The target is the energy-coupling factor transporter ATP-binding protein EcfA2 from Desulfobulbaceae.

Target sequence: MNAYLIIGEPGTRKSSLLRSLTGCFNRNYRDIELLDGTTIKLYARVSTLQESKTNARDFIAEVAKRDCPNVIFSLLPDPNPLFPIPYPDAQSYIDTFLEAGWHFVRTAVVGVHPISPTIPHVAHFPRAASQPINIVARNIRAHFEWY

Starting minibinder sequence: QLIPFTEEDLENVRWLMELGMSEEDGRFFITMMKQDMSEEDQEEFEQFIQRHLQRGGSEDFISLYREFRRRR

Predicted starting complex, target first:
């Protein structure tokens, strides 16, 4: 599984960013059409996993049903404040996904949270909350190399 | 005609508002999409939106919808 990840605190507009990146209203997967006409077959989960009460093992099972080689999703940097044990911090989710054999291709940290996840190709977008969402999405697309 | 909005519908309205649409227009657009478009048309429209946004195009979704409908 090739993973594209957005990490941000509540209020950093993660679900809107995912929709702007994928065009997904109510669907969970999308073909990302690149400028050269090729496509990335992508399973898109718009709701943040901790906030939608989806633990890492449940998400692995959810994604496995879709027969898609790529996934985009989002995490809170910190645990779900009401249910922190089943819905832990982003690094704990990442560790479970890495153990399951997932590869984190590109990761965007939106907002000012200082999280430094132990995966390659992490970029920080600290001014994301003060920019128009289309500009933030364009910059994340460039980081994801979705040309 | 007043289908209750799911939490996902409300998230879509918030997204449209972040792109510059009024709450009233966003709610109307989501209602129209759900009631007036088949699942196949919704999928084709979503792909049309993805292509447009990928190319750096305008997020005026009412105009995008009109353009999509004219081509059909």
């Amino acid at each position: 599984m090739n993973a594209y990840l957005i990490i941000g605190e509540p209020g950093t507009r993660k679900s809107s960013l995912l929709r702007s990146l994928t065009g997904c209203f109510n669907r969970n997967y999308r073909d990302i059409e690149l400028l050269d006409g090729t496509t990335i077959k992508l399973y898109a989960r718009v709701s943040t996993l901790q906030e939608s009460k989806t633990n890492a093992r449940d998400f692995i099972a959810e994604v496995a049903k879709r027969d898609c080689p790529n996934v985009i999703f989002s995490l809170l940097p910190d645990p779900n404040p009401l249910f922190p044990i089943p819905y832990p911090d982003a690094q704990s989710y990442i560790d479970t996904f890495l153990e399951a054999g997932w590869h984190f291709v590109r990761t965007a940290v939106v907002g000012v949270h200082p999280i430094s996840p132990t995966i390659p190709h992490v970029a920080h977008f600290p001014r994301a909350a003060s920019q128009p969402i289309n500009i933030v999405a364009r910059n994340i697309r460039a980081h994801f190399e979705w040309y | 005609q007043l289908i209750p909005f799911t939490e996902e519908d409300l998230e879509n309205v918030r997204w449209l508002m972040e792109l510059g649409m009024s709450e009233e227009d966003g709610r109307f657009f989501i209602t129209m999409m759900k009631q007036d478009m088949s699942e196949e048309d919704q999928e084709e429209f979503e792909q049309f939106i993805q292509r447009h946004l990928q190319r750096g195009g305008s997020e005026d979704f009412i105009s995008l919808y009109r353009e999509f409908r004219r081509r059909r």

All structures and binding outcomes here are computed predictions, not experimental measurements.

## Step 1: F29->A

Predicted affinity after F29->A stands below that of the parent sequence, the best design so far. F29, in the binder's second helix, rests against target F25. Alanine removes the ring, and the variant has no reliable binding pose. A methyl group is probably too small for this hydrophobic space. As after any loss, the parent sequence stays unchanged.

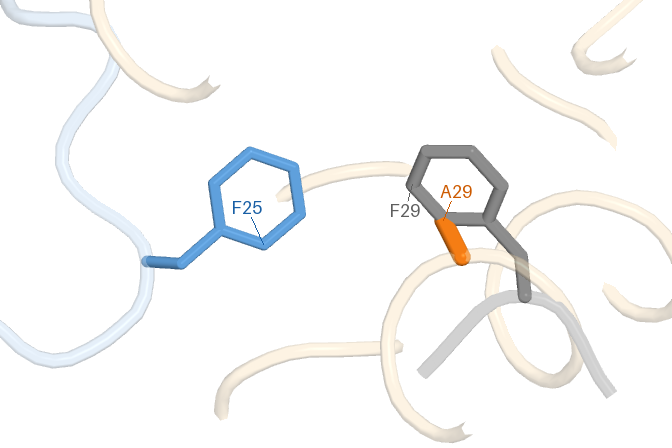
F29->A beside target F25, overlaid on the parent's pose, with the old side chain gray, the new one orange and the target blue. Dashes in these pictures mark polar contacts in a single prediction; a bond that most other predictions lack is treated as absent in the text.

## Step 2: N12->H

With N12->H, the binder is expected to bind less tightly. N12, in helix 1, lies against target R19 and F25, hydrogen bonding to the arginine and to the F25 backbone. The histidine variant cannot be placed with confidence, which suggests that a bulkier ring cannot reproduce the compact amide's fit.

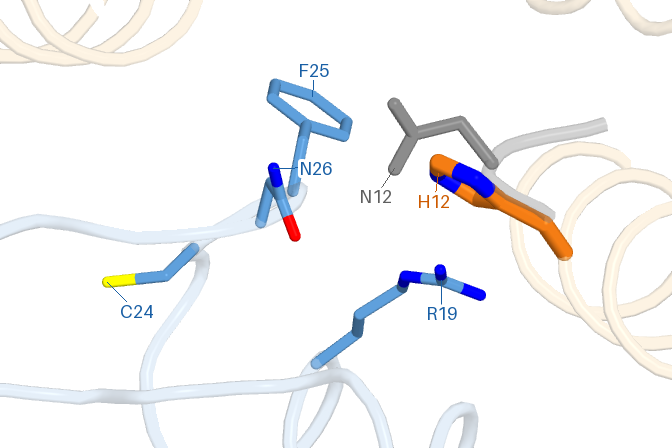
N12->H with target R19, C24, F25 and N26.

## Step 3: Q50->G

The predicted effect of Q50->G on binding is positive, and the mutation is carried forward. Q50, in helix 3, presses against target T22, R30 and I32, whereas glycine hydrogen bonds to R30 through its backbone. Binder Q54 leaves the target's W146 backbone for R30 and the E33 backbone, and binder Q47 bonds to the target's Y29 backbone. Removing the side chain may let the helix settle better, outweighing lost salt bridges from binder E46 and R51.

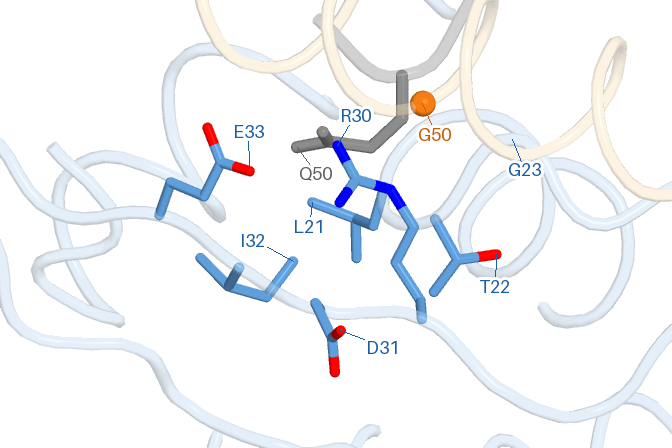
Q50->G among target residues including T22, R30 and I32.

## Step 4: E11->Y

With E11->Y, predicted binding weakens. E11, in helix 1, forms a salt bridge with target R19, which tyrosine only grazes. Target N26 also trades its contact with binder E8 for one with binder E46. The lost charge pair is the likeliest cause.

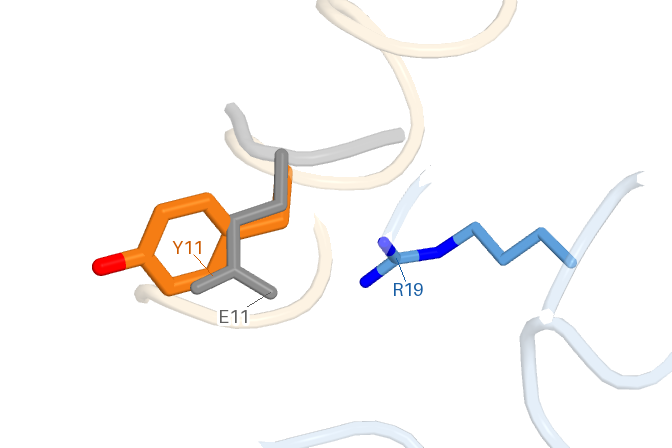
E11->Y next to target R19.

## Step 5: Q47->W and Q54->H

Comparing Q47->W plus Q54->H with the parent sequence, predicted binding strongly favors the parent. Both helix 3 glutamines hydrogen bond to a target strand, Q47 to the Y29 backbone and Q54 to R30 and the E33 backbone. With rings replacing the amides, no dependable pose emerges. Those bonds may well matter, but the blame cannot be divided between the mutations.

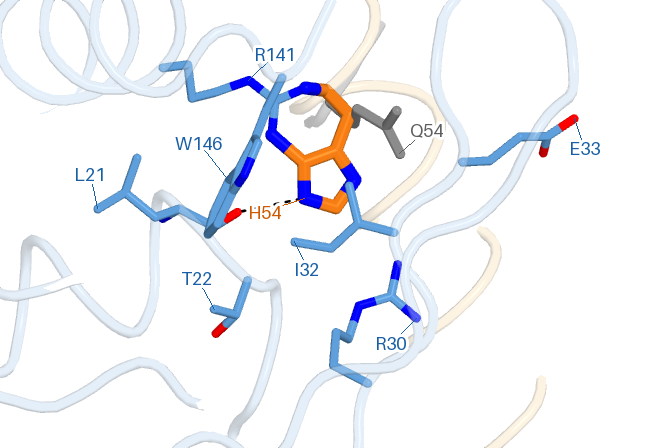
Q54->H among target residues including R30, E33, R141 and W146.

## Step 6: N12->R and W15->D

Modelled affinity after N12->R and W15->D stands below that of the parent sequence. In helix 1, W15 covers target S16, R19, S20 and F25 and hydrogen bonds to S20. Aspartate instead bonds to target S15 and pairs with R19. The binder's new R12 touches target F25 and N26 but lacks asparagine's hydrogen bonds to R19 and N26.

The pose shifts, and binder E11 loses its salt bridge while binder E8 gains one with target R27. New charge pairs apparently do not repay the lost fit, though neither mutation is tested alone.

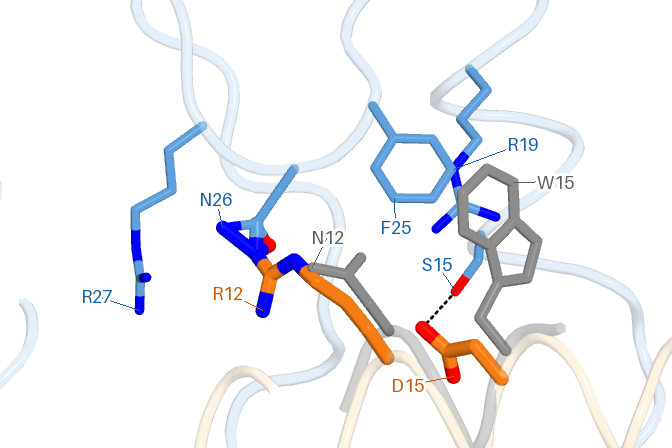
N12->R and W15->D with target S15, R19, F25, N26 and R27, the parent overlaid on the new pose.

## Step 7: E11->Q and L53->H

With E11->Q and L53->H, the binder is expected to bind far less tightly. Glutamine removes the charge that pairs with target R19. Histidine puts a polar ring in helix 3, where L53 leans on target S20 and bonds through its backbone to target R141. The variant's placement is uncertain, and either change could be responsible.

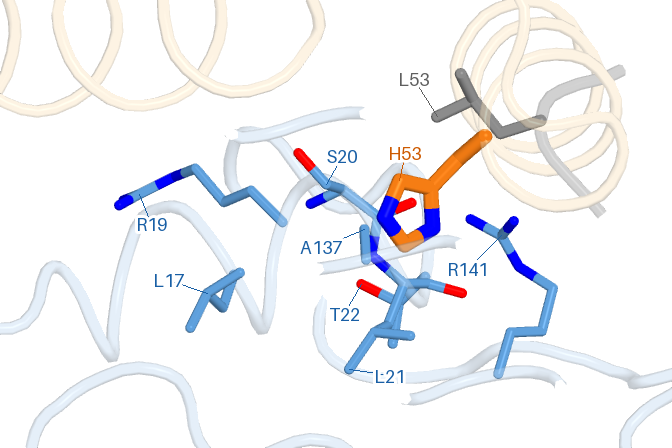
L53->H overlaid on the parent's pose, near target R19, S20 and R141.

## Step 8: E18->W

The computed effect of E18->W on binding is strongly negative. E18, in helix 1, sits against target R13 and I133 and hydrogen bonds to target S16. Tryptophan yields no trustworthy pose. It may be too large for the site, and it removes a negative charge beside an arginine.

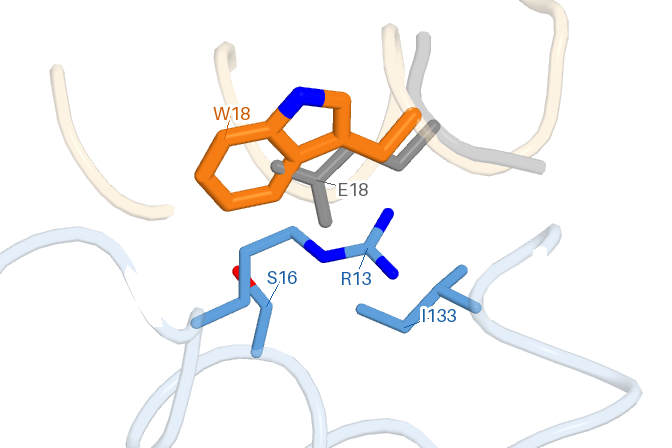
E18->W with target R13, S16 and I133.

## Step 9: R51->Q

With R51->Q, modelled binding weakens. R51, in helix 3, only brushes target R30 and E33, and glutamine makes no lasting contact with the target. Such marginal contacts do not explain the loss.

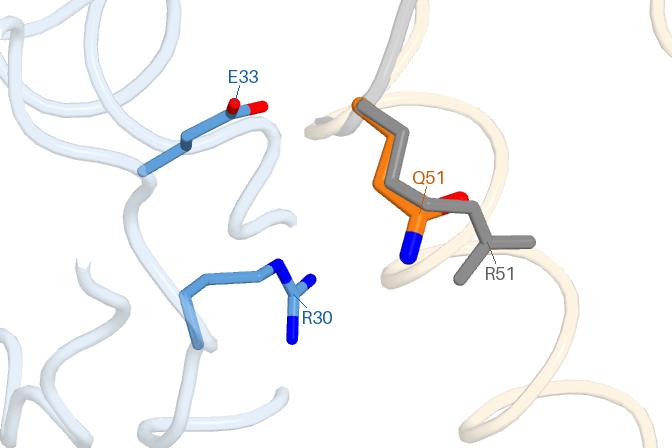
R51->Q near target R30 and E33.

## Step 10: E11->L and E39->D

Between E11->L plus E39->D and the parent sequence, the predicted advantage goes to the parent. In helix 3, D39 retains the glutamate's backbone hydrogen bond to target R27 and adds a salt bridge with it. Binder L11, however, hardly reaches target R19. The effects are not separated, but every variant that removes the charge of E11 has lost ground.

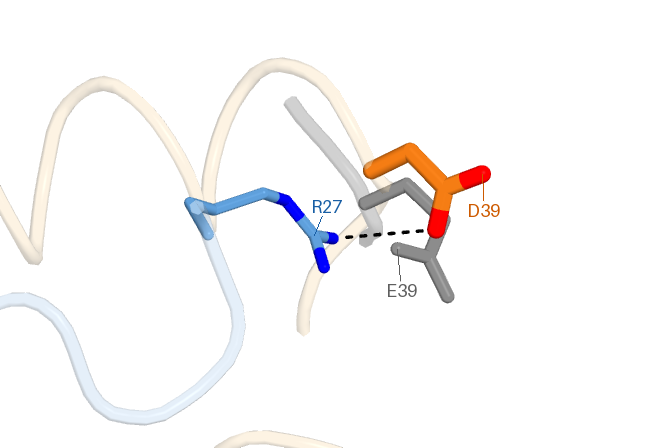
E39->D beside target R27.

## Step 11: L19->R

Predicted affinity after L19->R falls far below that of the parent sequence. Binder L19, in helix 1, makes a hydrophobic contact with target I133, and the arginine variant finds no convincing pose. A long, charged side chain is probably a poor partner for this nonpolar spot.

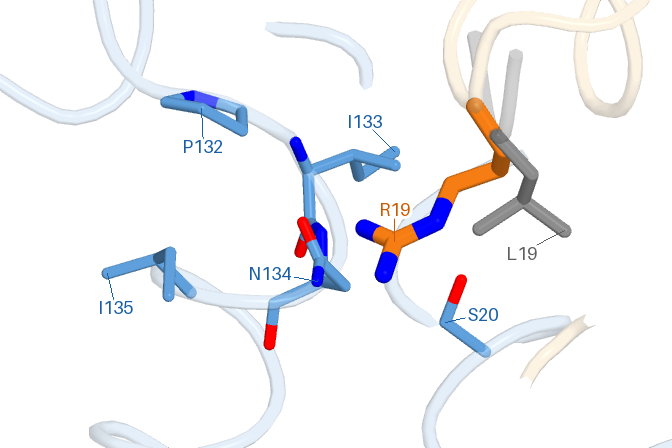
L19->R overlaid on the parent's pose, near target S20, I133 and N134.

## Step 12: E46->R

With E46->R, the binder is expected to bind much less tightly. From helix 3, E46 nestles against target C24, F25 and R27 and hydrogen bonds to the loop backbone at F25, N26 and R27. The variant cannot be positioned reliably. A carboxylate can accept bonds from backbone NH groups, whereas arginine is a larger donor, so the network probably collapses.

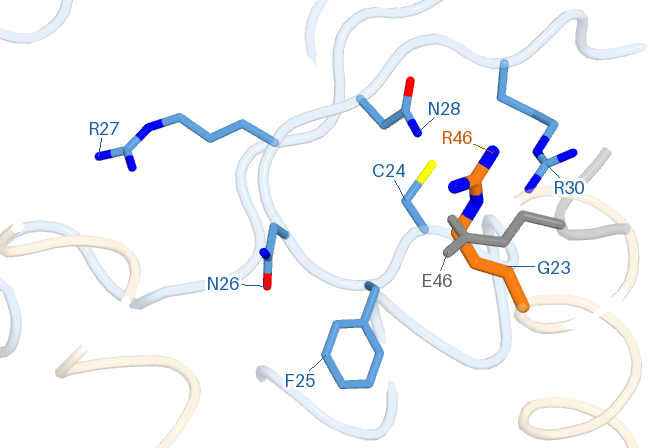
E46->R with target G23 through N28 and R30.

## Step 13: E18->Y

The predicted effect of E18->Y on binding is strongly negative. Glutamate's contacts with target R13, S16 and I133 again give way to an uncertain pose. Tyrosine and tryptophan both add bulk and remove charge, so either property could explain the losses here.

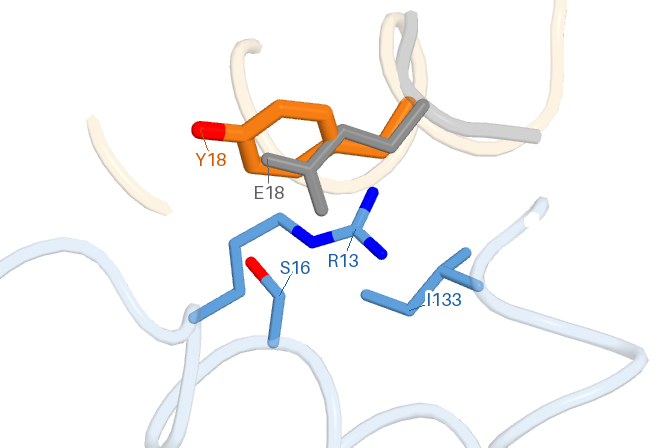
E18->Y with target R13, S16 and I133.

## Step 14: E43->Q

With E43->Q, predicted binding improves, and the mutation joins the parent sequence. E43, in helix 3, only skims target R27. Glutamine lies against target N28 and hydrogen bonds to it through the binder backbone, while binder L53 loses its backbone bond to target R141. With no salt bridge to sacrifice, a neutral amide may sit more comfortably against this strand.

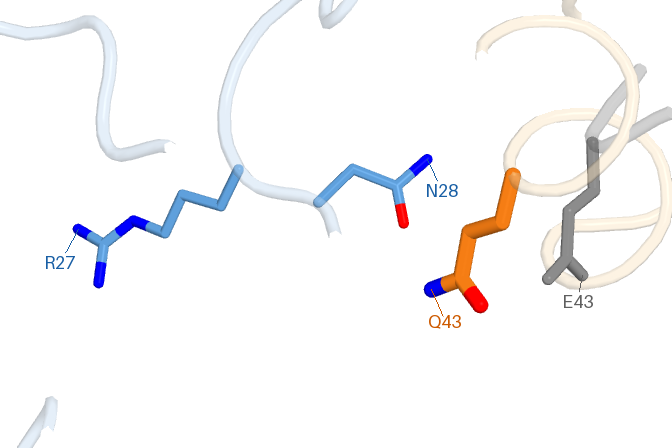
E43->Q beside target R27 and N28.

## Step 15: Q42->L

Set against the parent sequence, Q42->L has the advantage in predicted binding and is kept. Q42, in helix 3, has no stable target contact, but leucine reaches target F25. Binder E46 also gains contact with target G23 and N28. The gain plausibly comes from extra nonpolar surface around the F25 ring.

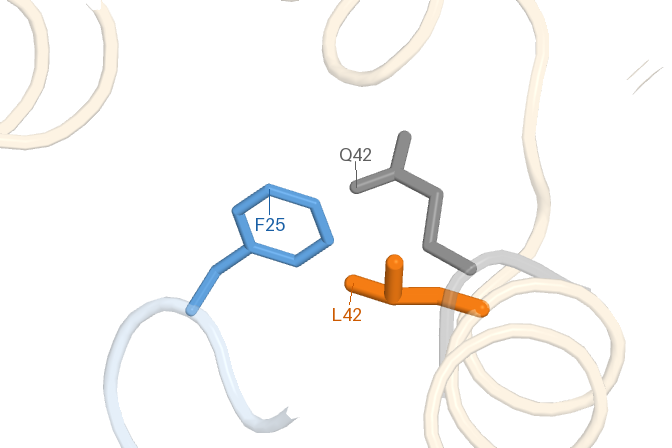
Q42->L beside target F25.

## Step 16: F29->W

Computed affinity after F29->W stands far below that of the parent sequence. Both rings contact target F25, but helix 3 changes its grip. Binder G50 and Q54 lose their hydrogen bonds to target R30, and Q54 moves from the target's E33 backbone to Y147. The larger ring may push helix 3 out of its favored position.

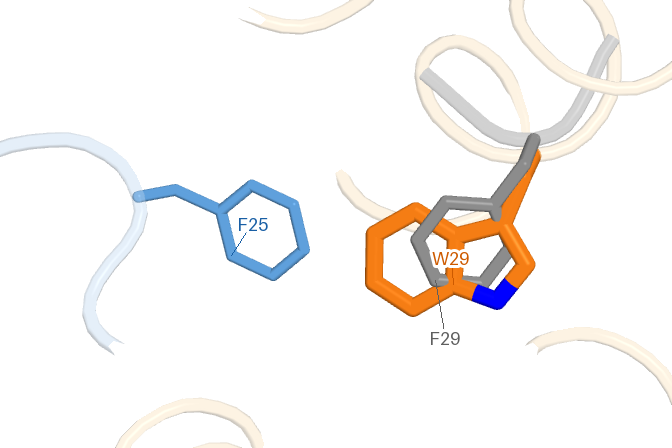
F29->W beside target F25.

## Step 17: F29->L and R51->N

With F29->L and R51->N, the binder is expected to bind more tightly, and both mutations are retained. Binder N51 hydrogen bonds to target R30, which arginine only brushed. Binder L29 scarcely reaches target F25, while binder L16 gains contact with that ring and L42 loses it. Binder Q43 and Q47 add contacts with target Y29 and D31, respectively, though binder E18 loses its bond to target S16.

A better fit along the strand may explain the gain, but neither mutation can be credited alone.

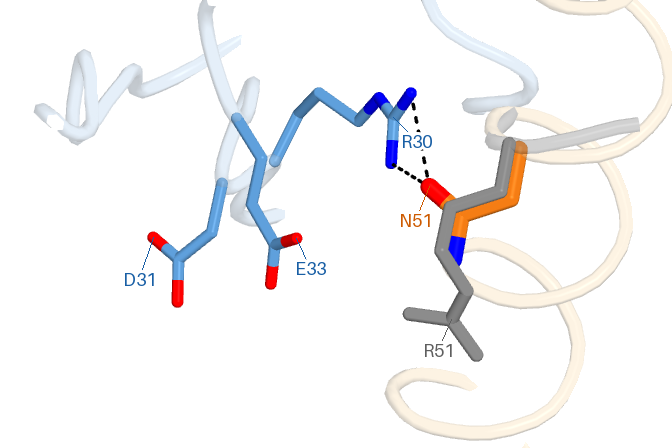
R51->N with target R30, D31 and E33.

## Step 18: L53->N

The modelled effect of L53->N on binding is strongly negative. L53 rests on target S20, and the shorter, polar asparagine leaves no well-defined pose. Together with the histidine variant in step 7, this suggests that the position needs nonpolar bulk.

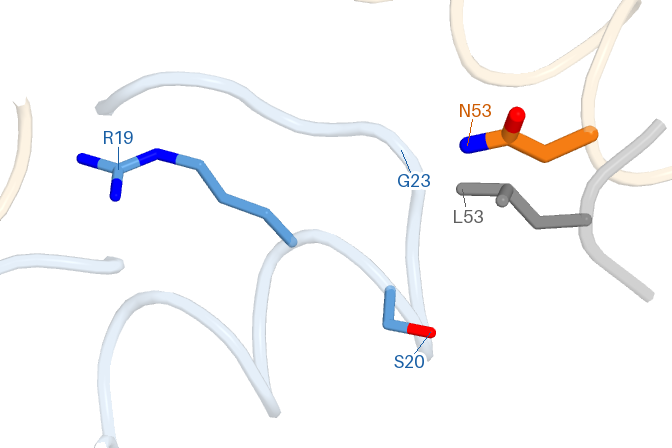
L53->N with target R19, S20 and G23.

## What the target asks of a binder

The best design comes from step 17 and carries F29->L, Q42->L, E43->Q, Q50->G and R51->N. It is predicted to bind far better than the starting sequence, with a confidently modelled interface.

Final sequence: QLIPFTEEDLENVRWLMELGMSEEDGRFLITMMKQDMSEEDLQEFEQFIGNHLQRGGSEDFISLYREFRRRR

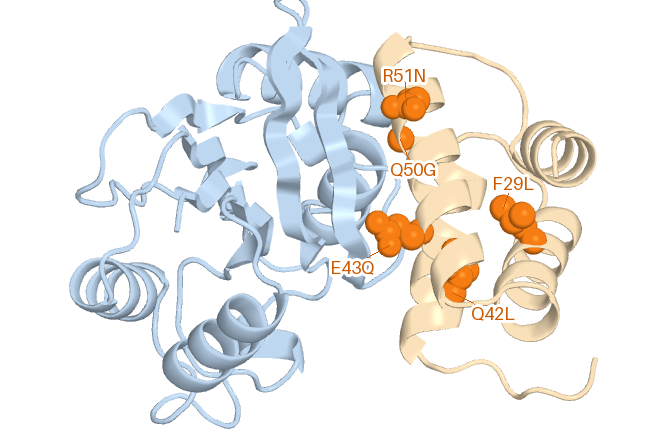
The final complex, with the target pale blue, the binder pale orange and side chains that differ from the start as orange spheres.

The predictions favor a hydrophobic cradle around target F25, supplied in the final design by binder W15, L16, I30 and M33. Leucine is favored over glutamine at binder position 42, although its contact with the ring does not persist. Binder position 29 accommodates phenylalanine or, alongside N51, leucine, while alanine appears too small and tryptophan too large. Binder L53 is best kept nonpolar against target S20.

Around this center, the predictions favor specific polar partners. In helix 1, acidic E11 and E18 pair with target R19 and R13, respectively, and the small amide of N12 bonds to target R19 and N26. In helix 3, E46 holds the target's F25 backbone, while glycine at 50 and neutral amides at 43, 47, 51 and 54 fit the target strand from N28 to E33.

The predictions disfavor removing the charge at binder position 11, aromatic rings at 18, arginine at 19 or 46, and bulkier replacements at 12. Aspartate at 15 and rings at 47 and 54 also look unfavorable, though that evidence comes only from paired mutations.